# Nanobody swaps against a bacterial phosphoesterase

Target, a bacterial phosphoesterase: MKIGVISDTHGHVPEEALAALAGVEHILHAGDVGPMAVIQKLECIAPVTAVRGNTDHGIDLPETAVFERGEIKFLLHHIVDYPKPTGSAAEAIKEYQPDVVVFGHTHMPCDEDSDGLRWLNPGSAAQPRGLHPASIMLIEVGESLGTQLVVLDRELPA

Starting nanobody, numbered sequentially along the chain: QLQLVESGGGLVQPGGSLRLSCAASGFSFKLYDMAWVRQPHGKGLEYIATIGFKARSTWYSDSVKGRFTISRDNAKNTLYLQMNSLKPEDTAMYYCARLRFDFGDYELEYKGQGTQVTVSS

Modelled complex:
């Protein structure tokens, strides 16, 4: 199963992100979505599981979501304070006991191990921070668990 | 903090058996494909067996197929290699390795310090 992971779109999904997501079977959005039109656009590709971020006011998205596939439990939560989670993120991790935590907020990619968990951040698809290019992440769950950071070309929207 | 600690090597006669263990810590062992690799003295690394993170998919090199069995215990964070019908050609340093799968290719990301296996009469 191929899973797309995208975050911090802030109302804009680049064409290159849509192209890189082509053929995935599910999409995880780790928050700071912008308007619900972003979710609707991604849903043209695959079913979407999304959480709200700190800039997502007045939209019908949960703070935490769980997605399970291939005997792996993914927890989505926008702000986790990696590597030492606090607040509602820490409570969600304790409650759901995930294998993988998928987060956003920093606009910087992450694929690291800490405290028996794997921590994934796809970076920002629209608003990369510092020297990091815009990015998404692909996850494959099959005979192996694979992750791939997909760097997006730096073309401005028309 | 990531550690891979091999054990169970030693001196054994041809036709004998050994069981290697690898204790893993500092990472999410159950999410990673693992391998045994070996290095005969003065030669390069050779992949001899791999096992998927679900312990359902395995691969063996032709040199060990039918004689060696890779297995894992995700509850104990431990990788195993059962070596039967040992030959002098199996003499090598044996390493436990963590693999990273990158959509069509494996990367040897980490290996331990190794355990020596010597097969001699």
């Amino acid at each position: 199963m191929k899973i797309g992971v995208i975050s911090d779109t802030h109302g804009h999904v680049p064409e290159e992100a849509l192209a890189a997501l082509a053929g995935v079977e599910h999409i995880l959005h780790a928050g700071d979505v912008g308007p619900m039109a972003v979710i609707q656009k991604l849903e043209c590709i695959a079913p979407v599981t999304a959480v709200r971020g700190n800039t997502d006011h007045g939209i019908d998205l949960p703070e935490t979501a769980v997605f399970e596939r291939g005997e792996i439990k993914f927890l989505l939560h926008h702000i986790v304070d990696y590597p030492k989670p606090t607040g509602s993120a820490a409570e969600a991790i304790k409650e759901y006991q995930p294998d993988v935590v998928v987060f956003g907020h920093t606009h910087m990619p992450c694929d690291e191990d800490s405290d028996g968990l794997r921590w994934l951040n796809p970076g920002s698809a629209a608003q990369p921070r510092g020297l990091h290019p815009a990015s998404i992440m692909l996850i494959e769950v099959g005979e192996s668990l694979g992750t791939q950071l997909v760097v997006l070309d730096r073309e401005l929207p028309a | 903090q990531l550690q891979l600690v091999e054990s169970g090597g030693g001196l054994v006669q041809p036709g004998g058996s050994l069981r290697l263990s690898c204790a893993a810590s500092g990472f999410s062992f159950k999410l990673y494909d693992m391998a045994w690799v070996r290095q005969p003295h003065g030669k390069g690394l050779e992949y001899i067996a791999t096992i998927g993170f679900k312990a359902r998919s395995t691969w063996y090199s032709d040199s060990v197929k039918g004689r060696f069995t890779i297995s894992r215990d995700n509850a104990k964070n431990t990788l195993y290699l059962q070596m039967n019908s040992l030959k002098p050609e199996d003499t090598a340093m044996y390493y436990c390795a963590r693999l990273r799968f990158d959509f069509g290719d494996y990367e040897l990301e980490y290996k331990g310090q190794g355990t020596q296996v010597t097969v001699s009469s």

All structures and binding effects here are computed predictions, and none is measured.

1. Carrying p.Gly52Thr, the binder is predicted to bind better than the starting sequence. Binder Gly52 only grazes target Glu143, whereas threonine rests against it. The short, branched side chain probably fills space that glycine leaves empty. This mutant becomes the parent sequence, the design on which further swaps are made.

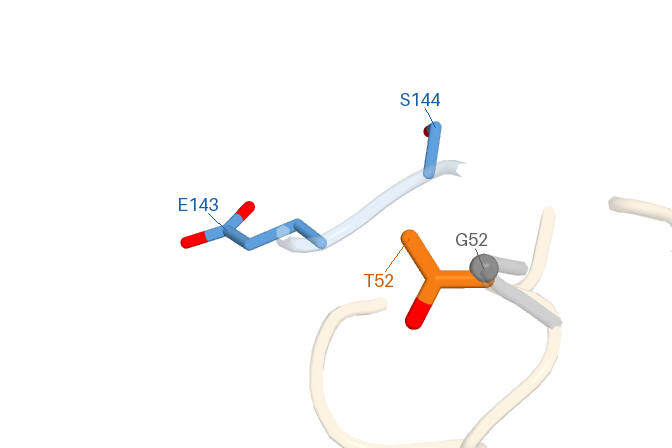
The p.Gly52Thr swap beside target Glu143 and Ser144, with the old side chain in gray, the new one in orange and target residues in blue. Here and below, any dashes link polar atoms that lie close in one sampled model; the text counts only contacts that most of the models share.

2. With p.Phe53Tyr, p.Ser57Lys and p.Tyr106His, the binder is now expected to bind the target more readily. Binder Tyr53 keeps the ring's packing against target Ile72, Glu143, Ser144 and Leu145, and adds a hydrogen bond to the Gly142 backbone. Binder Lys57 lies against target Glu143 more fully than serine does, while His106 lacks the tyrosine's hydrogen bond to target Ser144. Elsewhere, binder Ser28 gains hydrogen bonds to target Asp113. The new hydroxyl at position 53 may help, but no swap is isolated here. All three enter the parent sequence.

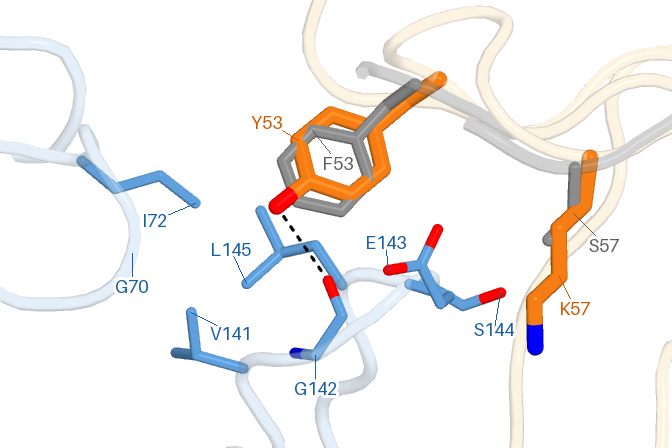
The p.Phe53Tyr and p.Ser57Lys swaps with target Ile72 and the stretch from Val141 to Leu145.

3. The swap is p.Asp102Ser, and the predicted hold on the target is neither tighter nor looser. Binder Asp102 only skims target Gln148, and serine sits just as lightly beside Thr147 and Gln148. The carboxylate has no charged partner here, which may be why it is dispensable. The parent sequence stays as it is.

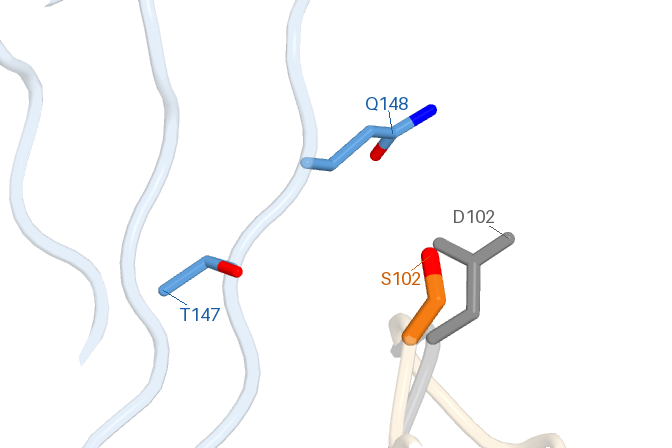
The p.Asp102Ser swap near target Thr147 and Gln148.

4. Carrying p.Leu31Gly, p.Asp33Asn and p.Arg56Ser, the binder is predicted to bind far worse than the parent sequence. In the parent, Leu31 lies against target Arg118 and Leu145, Asp33 hydrogen-bonds to target Ser144, and Arg56 forms salt bridges with target Glu71 and Glu143. The mutant cannot be placed reliably on the target, so its contacts are unknown. Losing a hydrophobic side chain and a positive charge together is a plausible cause, though blame cannot be divided among the swaps. None is kept.

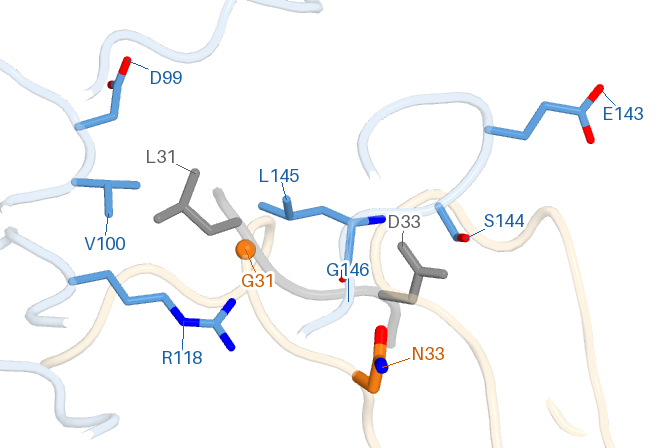
The p.Leu31Gly and p.Asp33Asn swaps with target Asp99, Arg118, Ser144 and Leu145.

5. With p.Ser28Tyr, p.Tyr32Asp and p.Phe101Tyr, the binder is now expected to bind much less readily. In the parent sequence, Ser28 and Tyr32 hydrogen-bond to target Asp113, Tyr32 also leans on target Arg118, and Phe101 covers target Glu140 and Ser144 to Gly146. No trustworthy arrangement emerges for the mutant complex. Aspartate at binder position 32 would remove a ring and bring negative charge near target Asp113, but either new tyrosine could also contribute. The swaps are dropped.

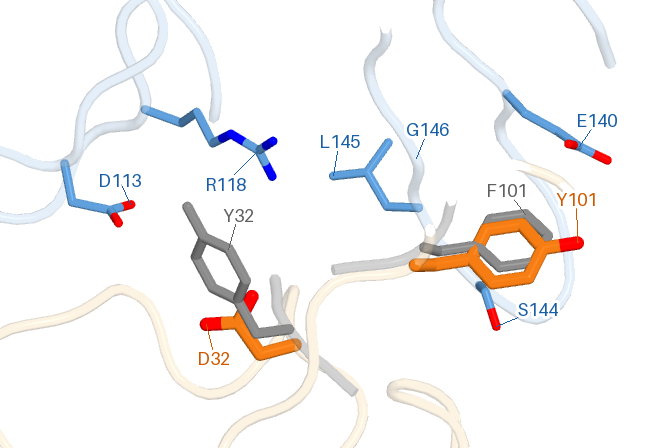
The p.Phe101Tyr and p.Tyr32Asp swaps with target Asp113, Arg118, Glu140 and Leu145.

6. The swap is p.Tyr32Phe, and the modelled hold on the target is about the same. Without its hydroxyl, binder residue 32 loses its hydrogen bond and packing with target Asp113, but the ring stays against Arg118. Binder Ser28 also lets go of target Asp113. This suggests that these hydrogen bonds add little as long as the ring is in place. The parent sequence keeps Tyr32.

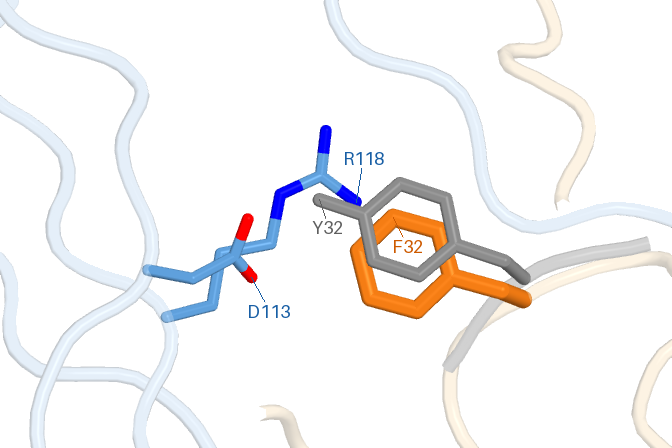
The p.Tyr32Phe swap beside target Asp113 and Arg118.

7. Carrying p.Tyr53Gly, the binder is predicted to bind worse than the parent sequence. The ring's packing against target Ile72 and Glu143 to Leu145 disappears, along with its hydrogen bond to Gly142. New backbone hydrogen bonds join binder Gly53 to target Glu143 and binder Leu31 to target Leu145, but they apparently cannot replace a large side chain covering this partly hydrophobic patch. The binder retains Tyr53.

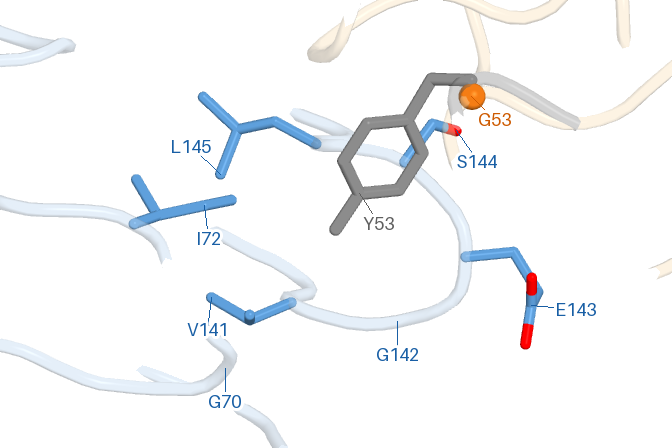
The p.Tyr53Gly swap with target Ile72, Gly142, Glu143, Ser144 and Leu145.

8. With p.Phe27Ser, the binder is expected to bind the target much as before. Binder Phe27 rests on target Asp113, while serine only brushes Asp113 and Gly116. A nonpolar ring probably gains little from lying against a carboxylate, so its removal costs little. The swap is not carried forward.

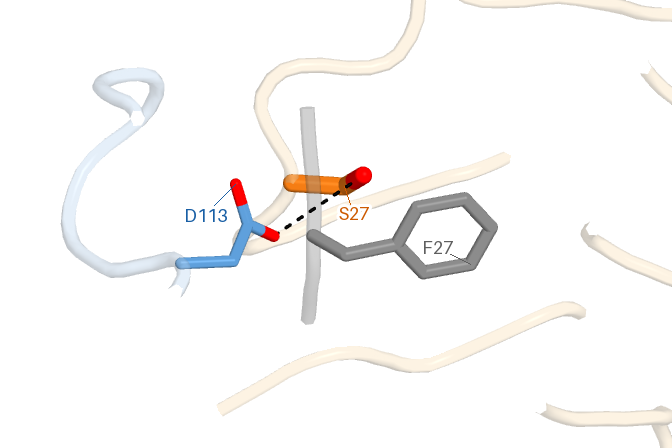
The p.Phe27Ser swap beside target Asp113.

9. The swap is p.Lys57Gly, and the computed hold is neither tighter nor looser. Binder Lys57 lies along target Glu143 without forming a salt bridge, and glycine hardly reaches it. The contact seems dispensable, which also makes the lysine an unlikely source of the gain in mutant 2. The parent sequence is unchanged.

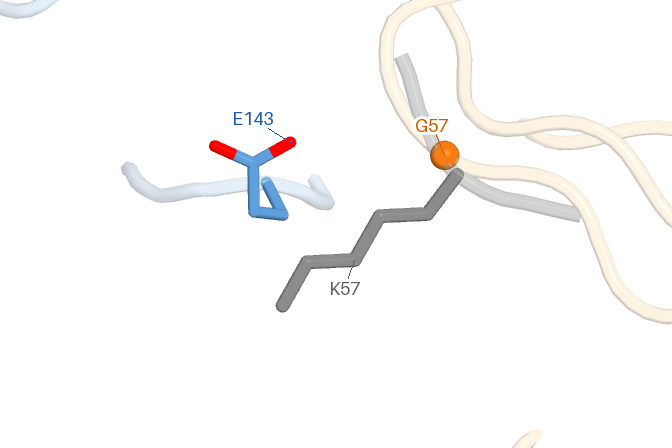
The p.Lys57Gly swap beside target Glu143.

10. Carrying p.Lys30Arg, the binder is predicted to bind like the parent sequence. Both side chains form a salt bridge with target Asp99, and arginine adds a hydrogen bond to the target's Gly116 backbone without evident benefit. Either positive residue appears to suit this acidic spot. The binder keeps Lys30.

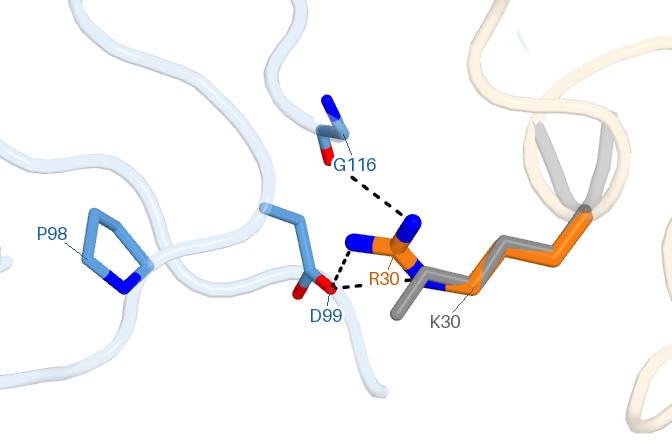
The p.Lys30Arg swap with target Pro98, Asp99 and Gly116.

11. With p.Ser28Arg, the binder is now expected to bind more readily. Binder Ser28 hydrogen-bonds to target Asp113 and the backbone of Gly116 and Leu117. Arginine still bonds to target Gly116, but also reaches the Pro98 backbone and lies against Asp99 in a salt bridge. Nearby, binder Lys30 gains a hydrogen bond to the target's Glu71 backbone, and binder Leu31 settles against target Ile72 and Asp99. Length and positive charge probably let arginine engage an acidic loop beyond serine's reach. This mutant becomes the parent sequence.

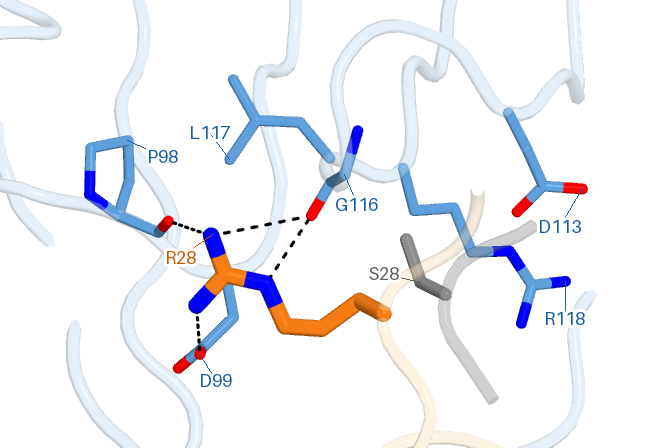
The p.Ser28Arg swap with target Pro98, Asp99, Asp113, Gly116 and Leu117.

12. The swap is p.Ala55Gly, and the predicted hold is essentially unchanged. Neither residue makes a lasting contact with the target, so removing the methyl group presumably takes nothing from the interface. The parent sequence keeps Ala55.

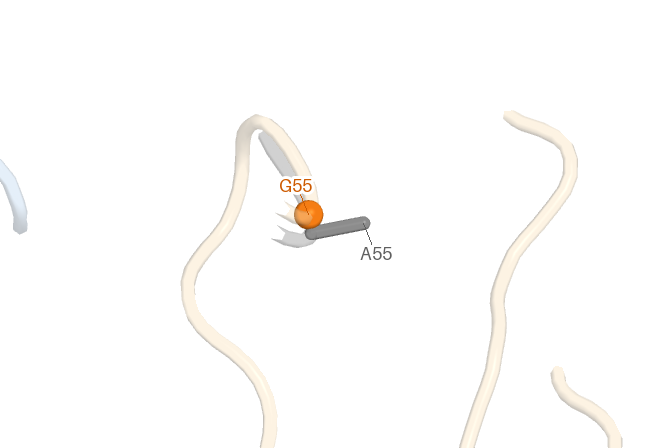
The p.Ala55Gly swap, with no target residue near enough to be drawn.

13. Carrying p.Arg28Asp, p.Leu31Phe and p.Lys54Arg, the binder is predicted to bind far worse than the parent sequence. Binder Asp28 loses the salt bridge to target Asp99 and the hydrogen bonds to Pro98 and Gly116, and brings negative charge to an acidic region. Binder Phe31 still meets target Asp99 and Leu145 but lacks leucine's contacts with Ile72 and Arg118. Binder Arg54 keeps the hydrogen bond to the target's Gly70 backbone, though not the packing. Charge mismatch and poorer fit are both plausible, and this mutant cannot separate them. The swaps are discarded.

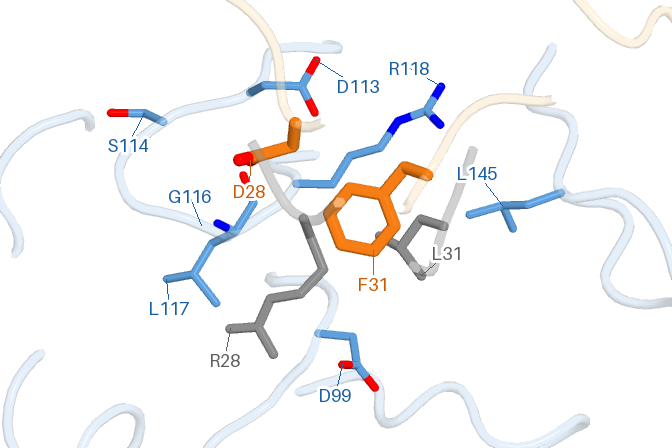
The p.Leu31Phe and p.Arg28Asp swaps with target Asp99, Asp113, Gly116, Arg118 and Leu145.

14. With p.Tyr32Ala, the binder is now expected to bind much less readily. Binder Tyr32 hydrogen-bonds to target Asp113 and lies against Arg118, whereas alanine makes no stable contact. Binder Leu31 also comes away from target Arg118. Since phenylalanine is tolerated in mutant 6, the ring is probably what counts: its flat face suits an arginine side chain, and it may support the neighbouring leucine. The parent sequence keeps Tyr32.

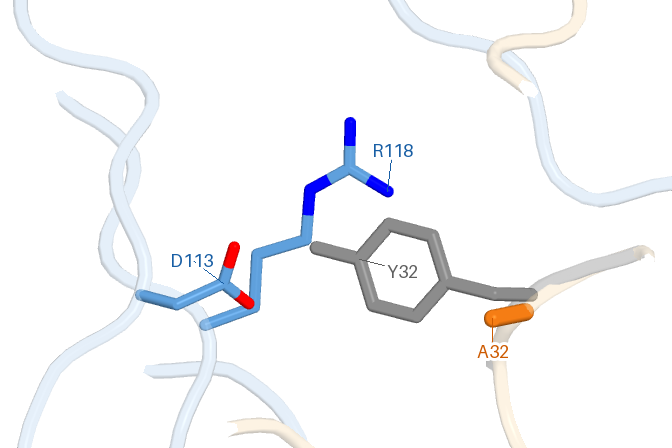
The p.Tyr32Ala swap beside target Asp113 and Arg118.

15. The swaps are p.Gly26Lys, p.Arg56His and p.Phe101Gly, and the modelled hold on the target is looser. Binder position 26 stays at the fringe of target Asp113 and Gly116 with either residue. Binder His56 loses arginine's salt bridge to target Glu143, and binder Gly101 gives up the ring's packing across target Ser144, Leu145 and Gly146. These losses are the likelier causes, although their shares are unknown. None of the swaps is kept.

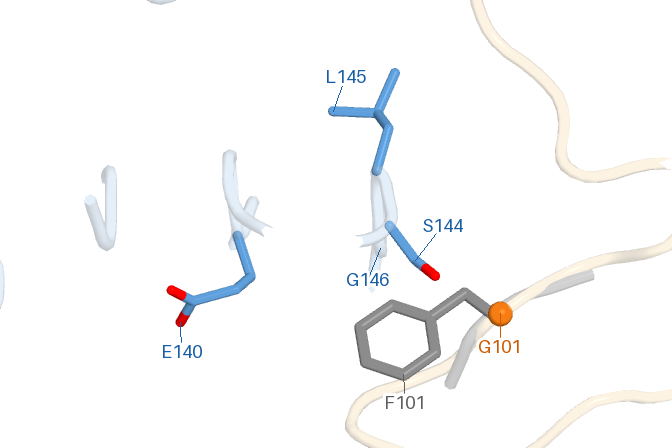
The p.Phe101Gly swap with target Glu140, Ser144, Leu145 and Gly146.

16. Carrying p.Asp102Ser, this time alongside Arg28, the binder is again predicted to bind like the parent sequence. Both side chains merely brush target Thr147 and Gln148. Neighbouring binder Phe103 loses its packing with target Leu138, Ile139 and Glu140, and the contacts do not explain why this carries no clear cost. The binder keeps Asp102.

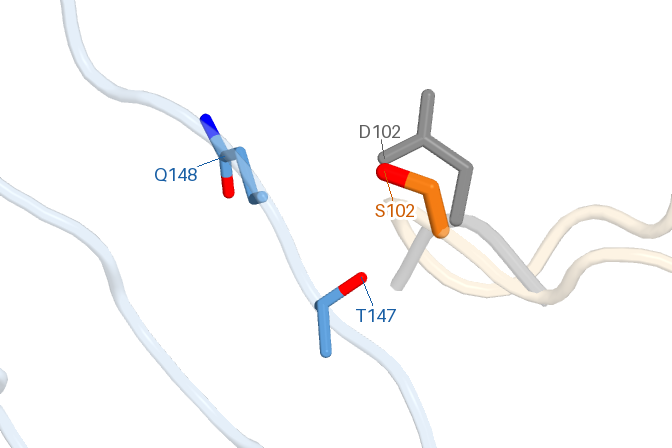
The p.Asp102Ser swap beside target Thr147 and Gln148.

17. With p.Arg28Thr, the binder is now expected to bind less readily. Threonine behaves much like the earlier serine, hydrogen-bonding to target Asp113 and the Leu117 backbone. It gives up arginine's salt bridge with target Asp99 and its bonds to Pro98 and Gly116, and binder Lys30 loses its bond to target Glu71. This supports the idea that reaching the Asp99 loop is worth more than short polar contacts near Asp113. The parent sequence keeps Arg28.

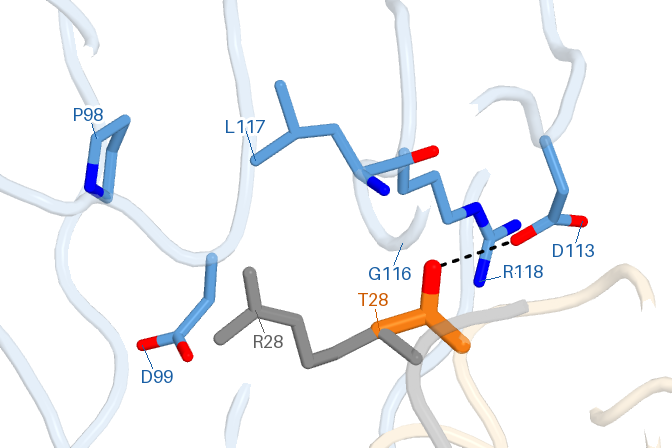
The p.Arg28Thr swap with target Pro98, Asp99, Asp113, Gly116 and Leu117.

18. The swap is p.Leu31Phe, and the predicted hold on the target is far looser. Binder Leu31 fits among target Ile72, Asp99, Arg118 and Leu145, and phenylalanine keeps all but Arg118. In addition, binder Tyr53 leaves target Ile72, and binder Lys30 and Lys54 lose their hydrogen bonds to the target backbone at Glu71 and Gly70, respectively. The rigid ring is probably too bulky and displaces its neighbours. This swap alone could account for a large loss like that of mutant 13, so the effect of binder Asp28 there remains uncertain. The binder keeps Leu31.

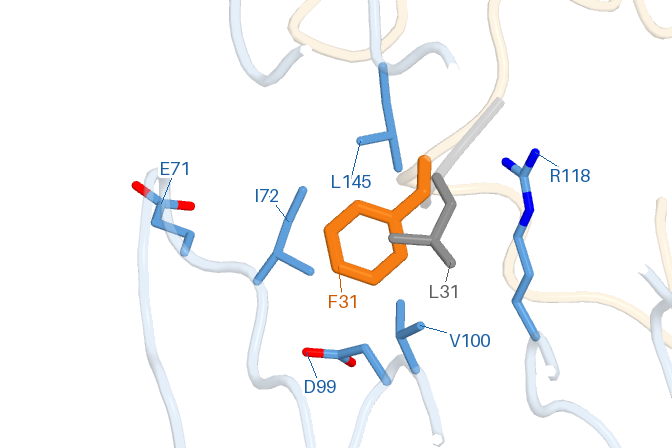
The p.Leu31Phe swap with target Glu71, Ile72, Asp99, Arg118 and Leu145.

The best design overall is mutant 11, which carries p.Ser28Arg, p.Gly52Thr, p.Phe53Tyr, p.Ser57Lys and p.Tyr106His. It is predicted to bind far better than the starting nanobody, with moderate confidence in the modelled interface.

Final sequence: QLQLVESGGGLVQPGGSLRLSCAASGFRFKLYDMAWVRQPHGKGLEYIATITYKARKTWYSDSVKGRFTISRDNAKNTLYLQMNSLKPEDTAMYYCARLRFDFGDHELEYKGQGTQVTVSS

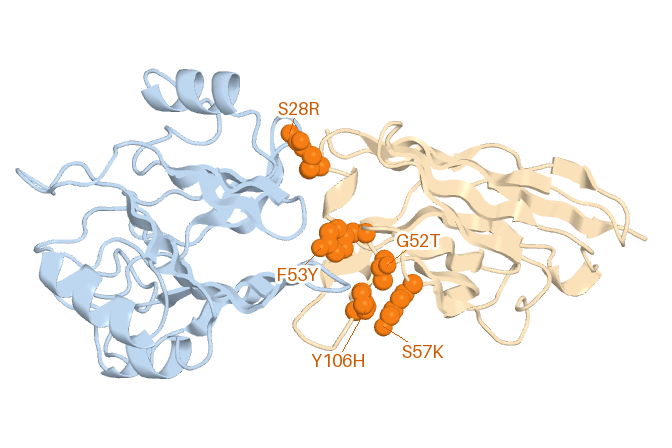
The whole final complex, with the target in pale blue, the binder in pale orange and the side chains that differ from the start as orange spheres.

Against this target, the predictions favor a closely fitted hydrophobic and aromatic centre at binder positions 31, 32 and 53. That means leucine at 31 among target Ile72, Arg118 and Leu145, tyrosine or phenylalanine at 32 against target Arg118, and a ring at 53 over target Ile72 and the Glu143 loop, where tyrosine can also bond to the backbone. Threonine is preferred to glycine at binder position 52. Around this centre they favor long, positive side chains facing target Asp99: arginine at 28, and either lysine or arginine at 30.

Binder Arg56, paired with target Glu143, and binder Phe101, over target Ser144 to Gly146, look worth keeping, although that evidence comes from combined swaps. Binder Arg98 and Arg100 form salt bridges with target Asp113 and Asp111, and binder Phe103 spans the target strands around Ile139 and Thr147, but no swap tests them. Binder positions 27, 55, 57 and 102 tolerate smaller residues. The predictions argue against enlarging Leu31 to phenylalanine, removing the ring at 32 or 53, and shortening Arg28 to a small polar residue.